Side-chain replacements in an antibody Fv against a bacterial helix-turn-helix domain-containing protein

Target sequence: MEVTLLDINMSNINDVERWISLEEIAKHVGCSKDTIRAWIKKGTIPYHKVGRMYKFKISEVDAWIESGQSADADK

Starting Fv: VH: DVQLVESGGGLVQPGGSRKLSCAASGFNYRLFEMHWVRQAPEKGLEWVAYISQDGTEKYYADTVKGRFTISRDNPKNTLFLQMTSLRSEDTAMYYCARAYRGGLQPYGRMSVWGAGTTVTVSS VL: DIQLTQSPASLAVSLGQRVTISCRASESVLYNGNNLLQWYQQKPGQPPKLLIYAASRLQSGVPARFSGSGSGTDFSLNIHPVEEDDIAMYFCQQTVRNPLTFGGGTKLEIK

Structure prediction before any mutation:
């Protein structure tokens, strides 16, 4: 029985978190794009840069918000 | 430190009124939905009220609808529960809880709770 | 309203054993591929503490000996190995539909 091999493949595919745009993360968090840009400029929000674009993992941003670190970013 | 601190509980007569407060600190308060949850002595948890991040959406349990009002003051990092027409069955420990509900993954988990404040409705 | 039924209502186990607590929902708690079901621990004299969200996701700072599983209407909280610090009430909660509801609770004691 090789359910294990197929399950490993499906698990790896399902575990890859999609990187979302600045506009999408702003909508997800419920703030303006300018707020996200300010957080990027301060270097506090977790982001990934792909070429000239900023990309975000929802899990990283949500953990950052839940930790309370985003309060410092707002000054 | 992320913290929620309730206040305003105490003894009140049936039919009376009381306003509870919840002070938030250590996190970006305006990004979180807020709830009141109560627990009668030696009983389970009962959800009481919800308020959205900007305060424009509010929902109540049927047991309190029309008698309780939830509100928030985001500049002051404060949540409120105005209670009126109190009944003996409202006797409970009242907790405030923050919930994160991001638009793409709206789990609504209540990740931080205060220590609670007790309201006792007795004649 | 979505009713959550927990079982057992109470149990006592020896240190190091495995505990499984069941939560059954009267309607599915699935929303857009996510089960909106949480587990909370409440120690005597303390507020509830989030352990598991979205059925199986471990909250930050919660020991890996806690785990959650299930989908749709049937969910479980597992604790293995059980430690003395785990003496508490455990509650499940759904957040898919108002009114938000909690299970009736399960009391865990150590023999």
């Amino acid at each position: 029985m090789e359910v294990t091999l197929l399950d490993i493949n499906m698990s790896n595919i399902n575990d890859v978190e999609r990187w979302i745009s600045l506009e999408e993360i702003a909508k997800h968090v419920g703030c303006s794009k300018d707020t996200i840009r300010a957080w990027i400029k301060k270097g506090t929000i977790p982001y990934h840069k792909v070429g000239r674009m900023y990309k975000f993992k929802i899990s990283e941003v949500d953990a950052w918000i839940e930790s309370g670190q985003s309060a410092d970013a707002d000054k | 430190d992320v913290q929620l601190v309730e206040s305003g509980g105490g003894l009140v007569q049936p039919g009376g009124s009381r306003k509870l407060s919840c002070a938030a600190s250590g996190f970006n308060y305006r990004l979180f939905e807020m709830h009141w949850v109560r627990q009668a002595p030696e009983k389970g948890l009962e959800w009481v009220a919800y308020i959205s991040q900007d305060g424009t959406e509010k929902y109540y349990a049927d047991t309190v609808k029309g008698r309780f009002t939830i509100s928030r003051d985001n500049p002051k990092n404060t949540l409120f529960l105005q209670m009126t027409s109190l009944r003996s069955e409202d006797t409970a420990m009242y907790y405030c809880a923050r919930a994160y509900r991001g638009g793409l993954q709206p789990y609504g988990r209540m990740s931080v709770w205060g220590a609670g404040t007790t309201v006792t409705v007795s004649s | 309203d979505i009713q959550l039924t927990q079982s057992p209502a109470s149990l006592a186990v020896s240190l190091g054993q495995r505990v499984t607590i069941s939560c059954r929902a009267s309607e599915s708690v699935l929303y857009n591929g996510n089960n909106l079901l949480q587990w909370y621990q409440q120690k005597p004299g303390q507020p509830p503490k989030l352990l598991i969200y979205a059925a199986s996701r471990l909250q930050s700072g919660v020991p890996a000996r806690f785990s959650g599983s299930g989908s749709g209407t049937d969910f479980s909280l597992n604790i293995h190995p059980v430690e003395e610090d785990d003496i508490a009430m455990y509650f499940c909660q759904q957040t898919v539909r108002n009114p938000l509801t909690f299970g009736g609770g399960t009391k865990l004691e150590i023999k």

HC and LC denote the antibody's heavy and light chains, each numbered sequentially. All structures and outcomes are model predictions, so experiments might show different effects on binding.

The site is largely helical, and the starting Fv meets it through HC loops CDR-H1 and CDR-H3. CDR-H1 covers the hydrophobic target residues V29 and I65 and also reaches E66, S70 and D74. CDR-H3 lies against target H28, I58, D62, I65 and E66. Each variant is made from the best design so far and compared with it.

1. Replacing L with N at HC position 31, in CDR-H1, gives a variant predicted to bind far worse. The leucine rests against target V29 and I65, whereas the variant has no reliable binding pose. A small polar amide is probably a poor partner for this hydrophobic patch.

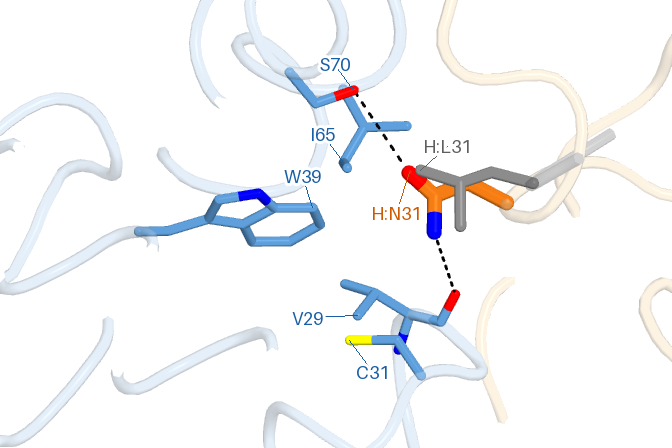
L to N at HC position 31, with the old side chain in gray, the new one in orange, and target V29, W39 and I65 in blue. These views use one predicted model apiece and draw its polar contacts as dashes; the text goes by what most predictions agree on, which may be fewer bonds.

2. With L to K at HC position 31, the Fv is also predicted to bind far worse. It cannot be placed on the target with confidence. Lysine has a long hydrocarbon stem, but taking leucine's place beside target V29 and I65 would likely mean partly burying a charge.

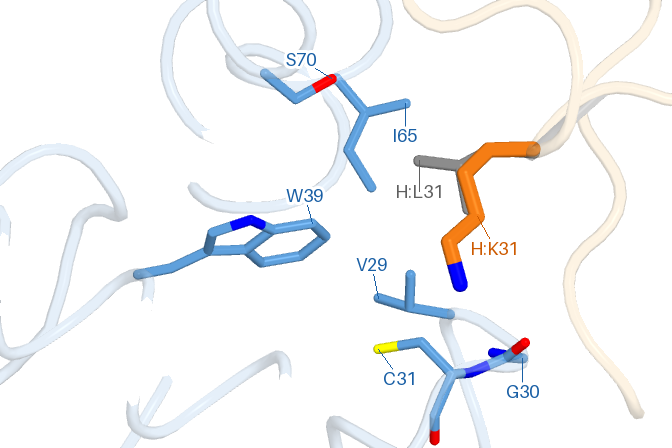
L to K at HC position 31, overlaid on the earlier design's pose, with target V29, W39 and I65.

3. The variant with F to N at HC position 32, in CDR-H1, is predicted to bind worse. The phenyl ring lies against target I65 and E66, while asparagine only grazes I65. HC L31 gains contact with target W39, and HC Q53 forms a hydrogen bond to the target V29 backbone, but these apparently do not make up for the ring.

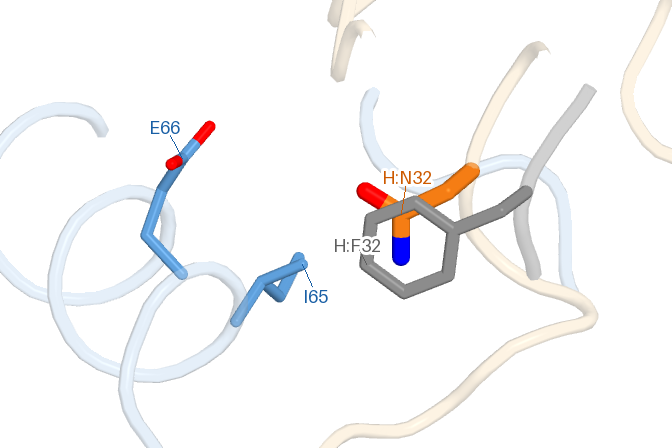
F to N at HC position 32, with target I65 and E66.

4. G to F at HC position 102, in CDR-H3, makes predicted binding far worse. Glycine only brushes target H28, and no dependable pose emerges with phenylalanine. The loop may have no room for a ring here.

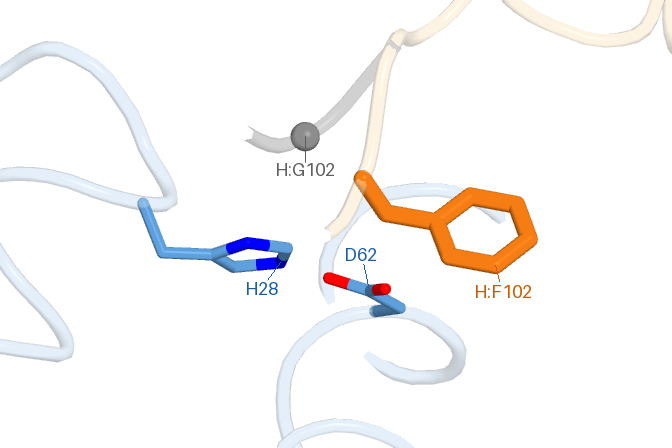
G to F at HC position 102, overlaid on the earlier design's pose, with target H28 and D62.

5. An Fv carrying G to Q at HC position 102 is likewise predicted to bind far worse. Its placement is uncertain, leaving no contacts to interpret. Glutamine is flexible and polar, so the difficulty seems to extend beyond rigid, hydrophobic groups.

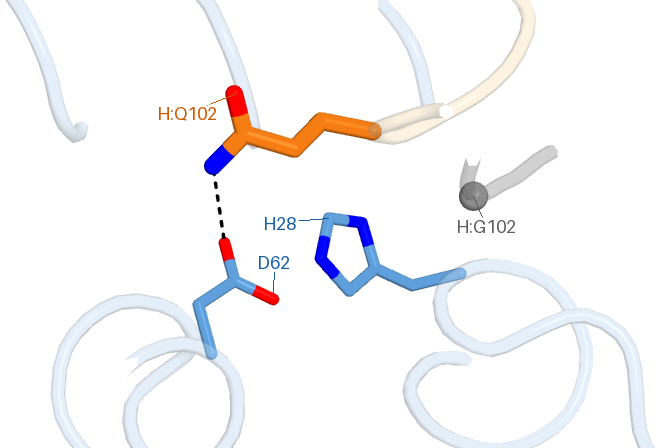
G to Q at HC position 102, with target H28 and D62.

6. For G to D at HC position 102, the prediction is again far worse binding, with no reliable pose. Repulsion from target D62 could contribute, but cannot explain the neutral replacements. More plausibly, the loop needs glycine's small size or backbone freedom so that HC G103 and L104 can hydrogen-bond to target H28 through their backbones.

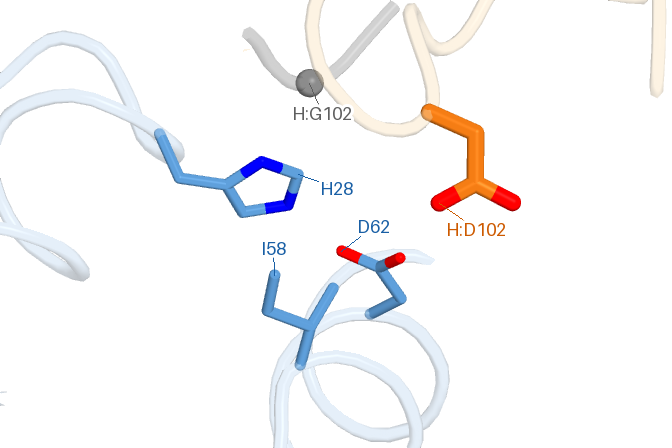
G to D at HC position 102, with target H28, I58 and D62.

7. After R to H at HC position 98, at the base of CDR-H3, the Fv is predicted to bind worse. Arginine lies along target E66, forming a salt bridge with its carboxylate and a hydrogen bond to its backbone. Histidine keeps no stable target contact, presumably because it is shorter and mostly uncharged.

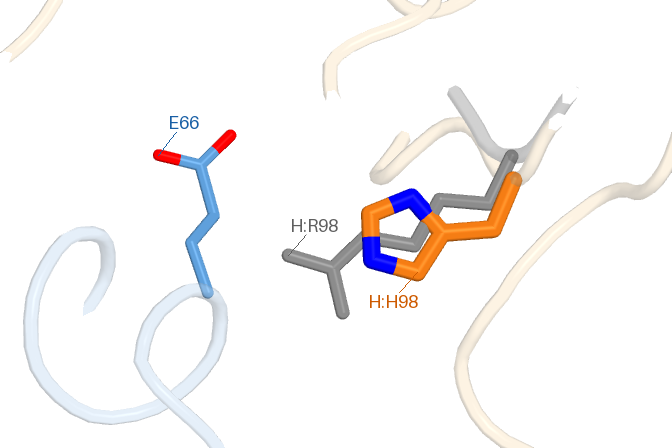
R to H at HC position 98, with target E66.

8. N to R at HC position 28, in CDR-H1, yields a variant predicted to bind worse. Asparagine sits against target S70 and hydrogen-bonds to target D74. Arginine gives up S70 and forms a salt bridge with D74, while HC R30 loses its own. The arginines appear to compete for the same carboxylate.

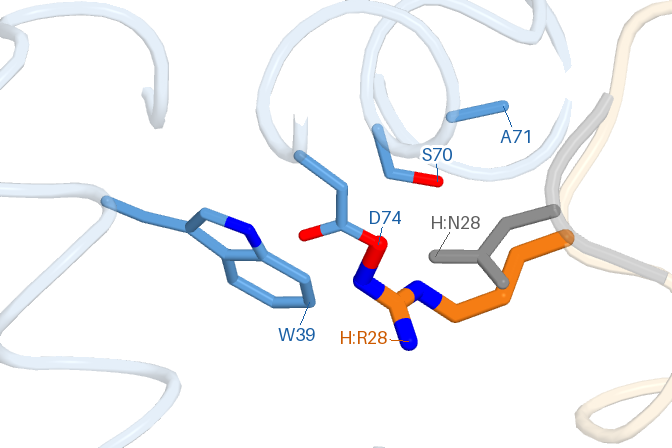
N to R at HC position 28, with target S70 and D74.

9. With L to F at HC position 31, predicted binding is worse. The ring keeps contact with target V29 and reaches target C31 and W39, but loses target I65. Hydrophobic character alone seems insufficient, and leucine's branched shape may fit the patch more closely.

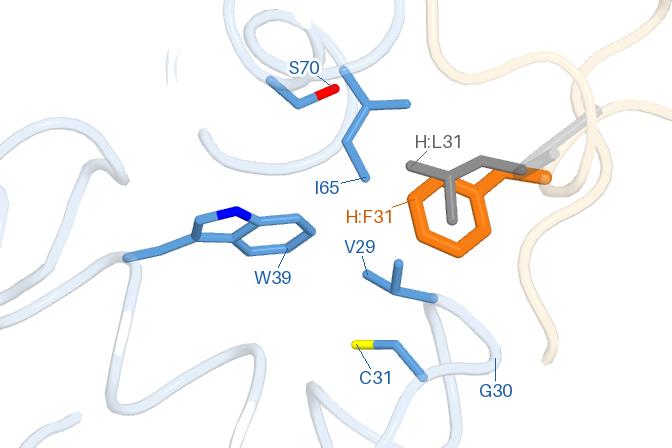
L to F at HC position 31, with target V29, C31, W39 and I65.

10. The variant with L to Y at HC position 104, in CDR-H3, is predicted to bind better and succeeds the starting Fv as the best design so far. Tyrosine preserves the packing against target H28 and I58 and the hydrogen bond from its own backbone to H28, and adds contact with target E24. HC L31 also gains target W39. The larger ring probably covers more surface without disturbing the loop's hold on H28.

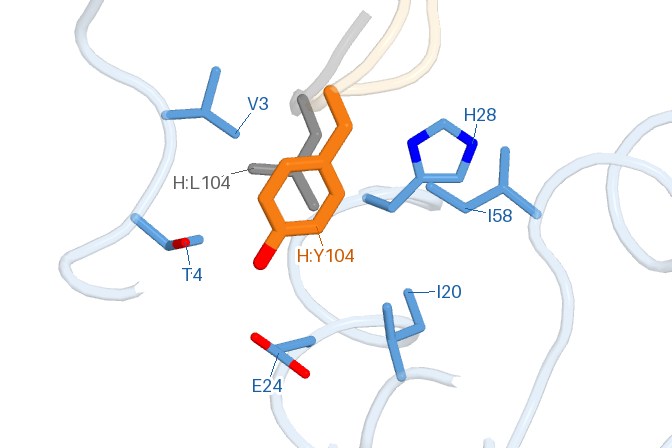
L to Y at HC position 104, with target I20, E24, H28 and I58.

11. Q to V at HC position 105, in CDR-H3, leads to worse predicted binding. Glutamine rests on target I58, whereas valine makes only glancing contact with target H28, I58 and D62. HC N28 also loses a hydrogen bond to the target S70 backbone, and HC L31 loses target W39. Valine seems to sacrifice reach without offering a polar interaction in return.

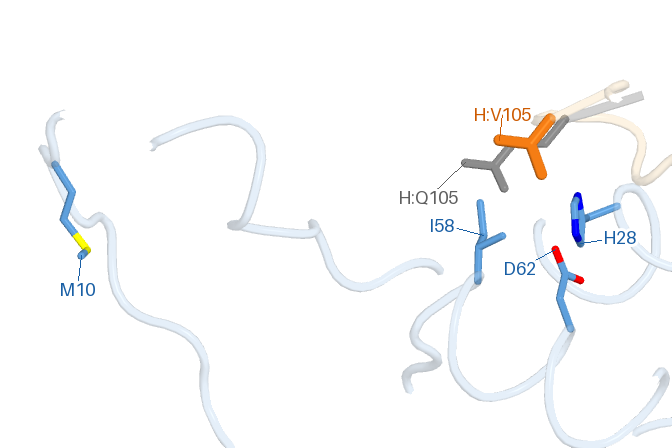
Q to V at HC position 105, with target H28, I58 and D62.

12. When L to F at HC position 31 is repeated alongside HC Y104, the Fv is predicted to bind far worse. Leucine here contacts target W39 and I65. Phenylalanine again settles on target V29, C31 and W39, and this time the pose shifts. Although HC N28 gains contact with target A71, the repeated loss of I65 suggests that this contact helps seat CDR-H1.

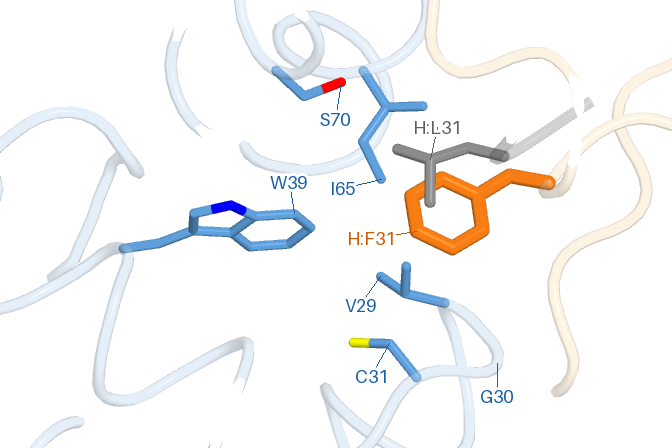
L to F at HC position 31, with target V29, C31, W39 and I65.

13. An Fv with R to S at HC position 30, in CDR-H1, is predicted to bind worse. The salt bridge to target D74 disappears, and the short, neutral serine finds no lasting target contact. HC N28 also loses its hold on target S70, and HC L31 on target W39, so the bridge may steady the surrounding loop.

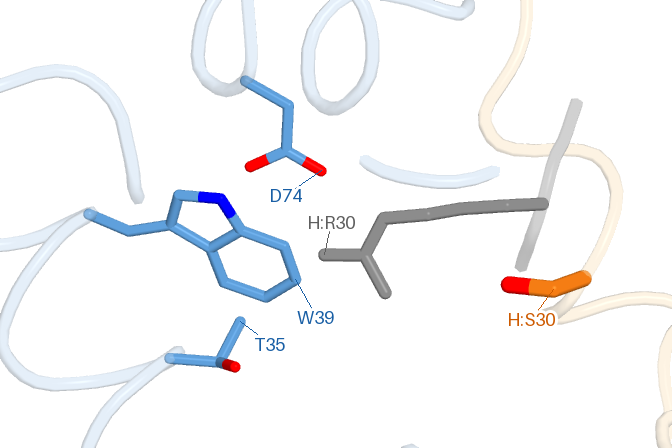
R to S at HC position 30, with target T35, W39 and D74.

14. With Q to T at HC position 105, the Fv is predicted to bind better, and the replacement is carried forward with HC Y104. Threonine trades contact with target I58 for packing against target H28 and a hydrogen bond to target D62. HC Y100 gains a hydrogen bond to H28, while HC Y104 loses target E24. Valine has nearly the same shape and fares worse, which points to threonine's hydroxyl as the useful feature.

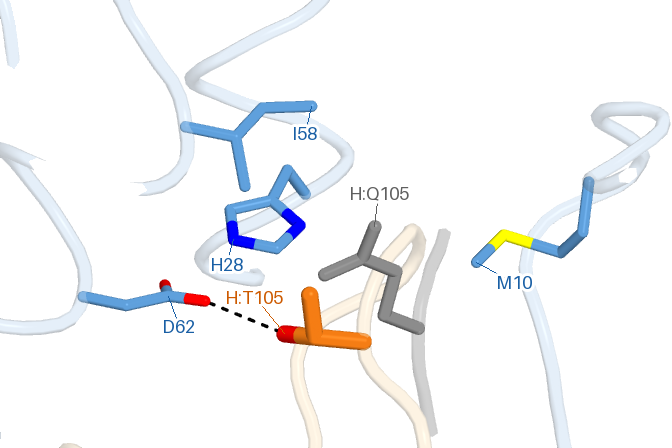
Q to T at HC position 105, with target H28, I58 and D62.

15. Y to E at HC position 100, in CDR-H3, produces a variant predicted to bind far worse. Tyrosine hydrogen-bonds to target H28 and D62 and lies against D62 and I65, but with glutamate no trustworthy pose is found. The likely causes are the loss of the ring and a new negative charge near target D62 and E66.

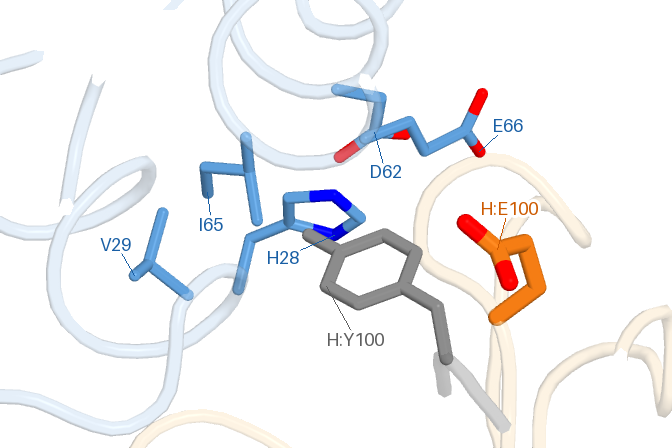
Y to E at HC position 100, with target H28, D62, I65 and E66.

16. Predicted binding is far worse after F to K at HC position 32. The ring that covers target I65 and E66 is gone, and the Fv has no well-defined placement. Lysine could in principle pair with E66, but this result and the asparagine variant suggest that the position depends on nonpolar packing.

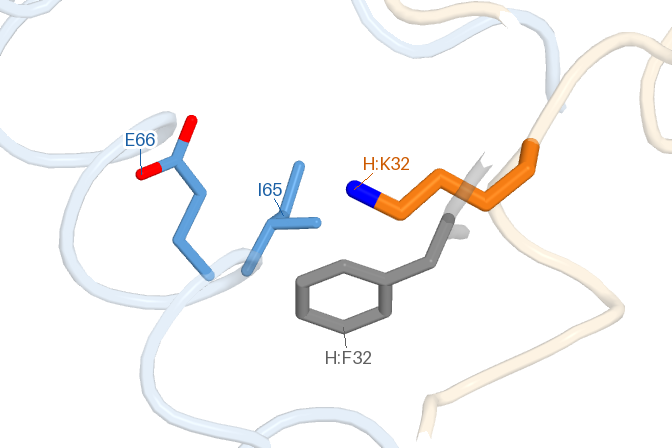
F to K at HC position 32, with target I65 and E66.

17. The variant with Y to R at HC position 50, in CDR-H2, is predicted to bind better and becomes the best design so far. Neither residue touches the target consistently, so the contacts do not explain the gain. Longer-range attraction to the acidic site is one untested possibility.

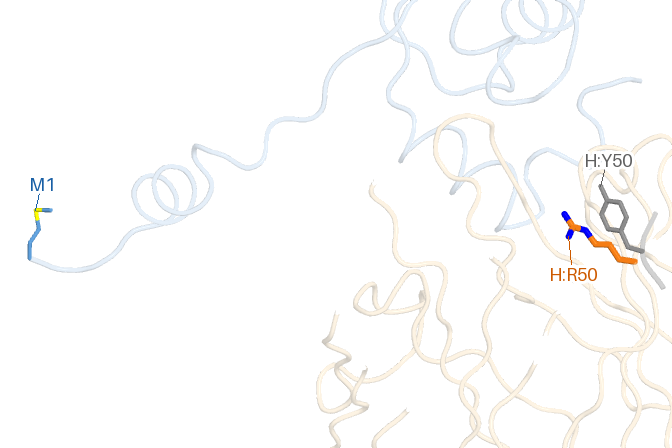
Y to R at HC position 50, with target M1.

18. With N to K at HC position 28, the Fv is predicted to bind worse. Lysine lies against target W39, S70 and D74 and forms a salt bridge with D74. However, asparagine's hydrogen bond to the S70 backbone is lost, as is the contact between HC L31 and target W39. As with arginine, a long cation seems to suit this position less than a compact amide.

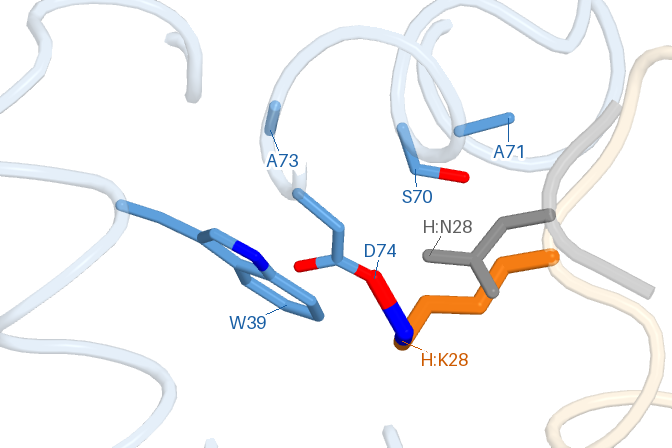
N to K at HC position 28, with target W39, S70 and D74.

The best design overall is variant 17, which combines Y to R at HC position 50, L to Y at HC position 104 and Q to T at HC position 105, with the LC unchanged. It is predicted to bind far better than the starting Fv, and its interface is modelled with confidence.

Final Fv: VH: DVQLVESGGGLVQPGGSRKLSCAASGFNYRLFEMHWVRQAPEKGLEWVARISQDGTEKYYADTVKGRFTISRDNPKNTLFLQMTSLRSEDTAMYYCARAYRGGYTPYGRMSVWGAGTTVTVSS VL: DIQLTQSPASLAVSLGQRVTISCRASESVLYNGNNLLQWYQQKPGQPPKLLIYAASRLQSGVPARFSGSGSGTDFSLNIHPVEEDDIAMYFCQQTVRNPLTFGGGTKLEIK

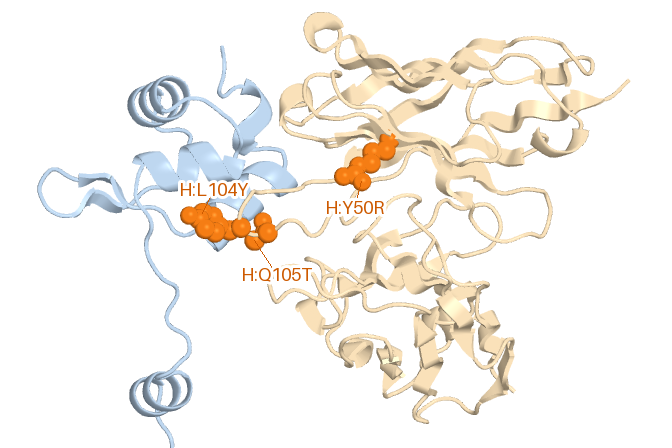
The whole final complex, with the target in pale blue, the Fv in pale orange and the side chains that differ from the start as orange spheres.

Against this target, the predictions favor closely fitted hydrophobic packing flanked by polar partners for the acidic residues. HC L31, F32 and Y100 gather around target I65, with a branched aliphatic side chain preferred at 31 and aromatic rings at 32 and 100. HC R98, R109 and S111 engage target E66, although only R98 is tested. HC R30 pairs with target D74, and the small amide of HC N28 links target S70 and D74.

Around target H28, the predictions favor glycine at HC position 102, tyrosine at 104 and a small hydroxyl-bearing threonine at 105 that reaches target D62. Arginine is preferred to tyrosine at HC position 50, for reasons that remain unclear. They disfavor polar or charged residues at HC positions 31 and 32, a bulky ring at 31, an acid at 100, added side chains at 102, valine at 105 and removal of the arginines at 30 or 98. Long cations at HC position 28 are also disfavored, apparently because their new salt bridge comes at the expense of existing contacts.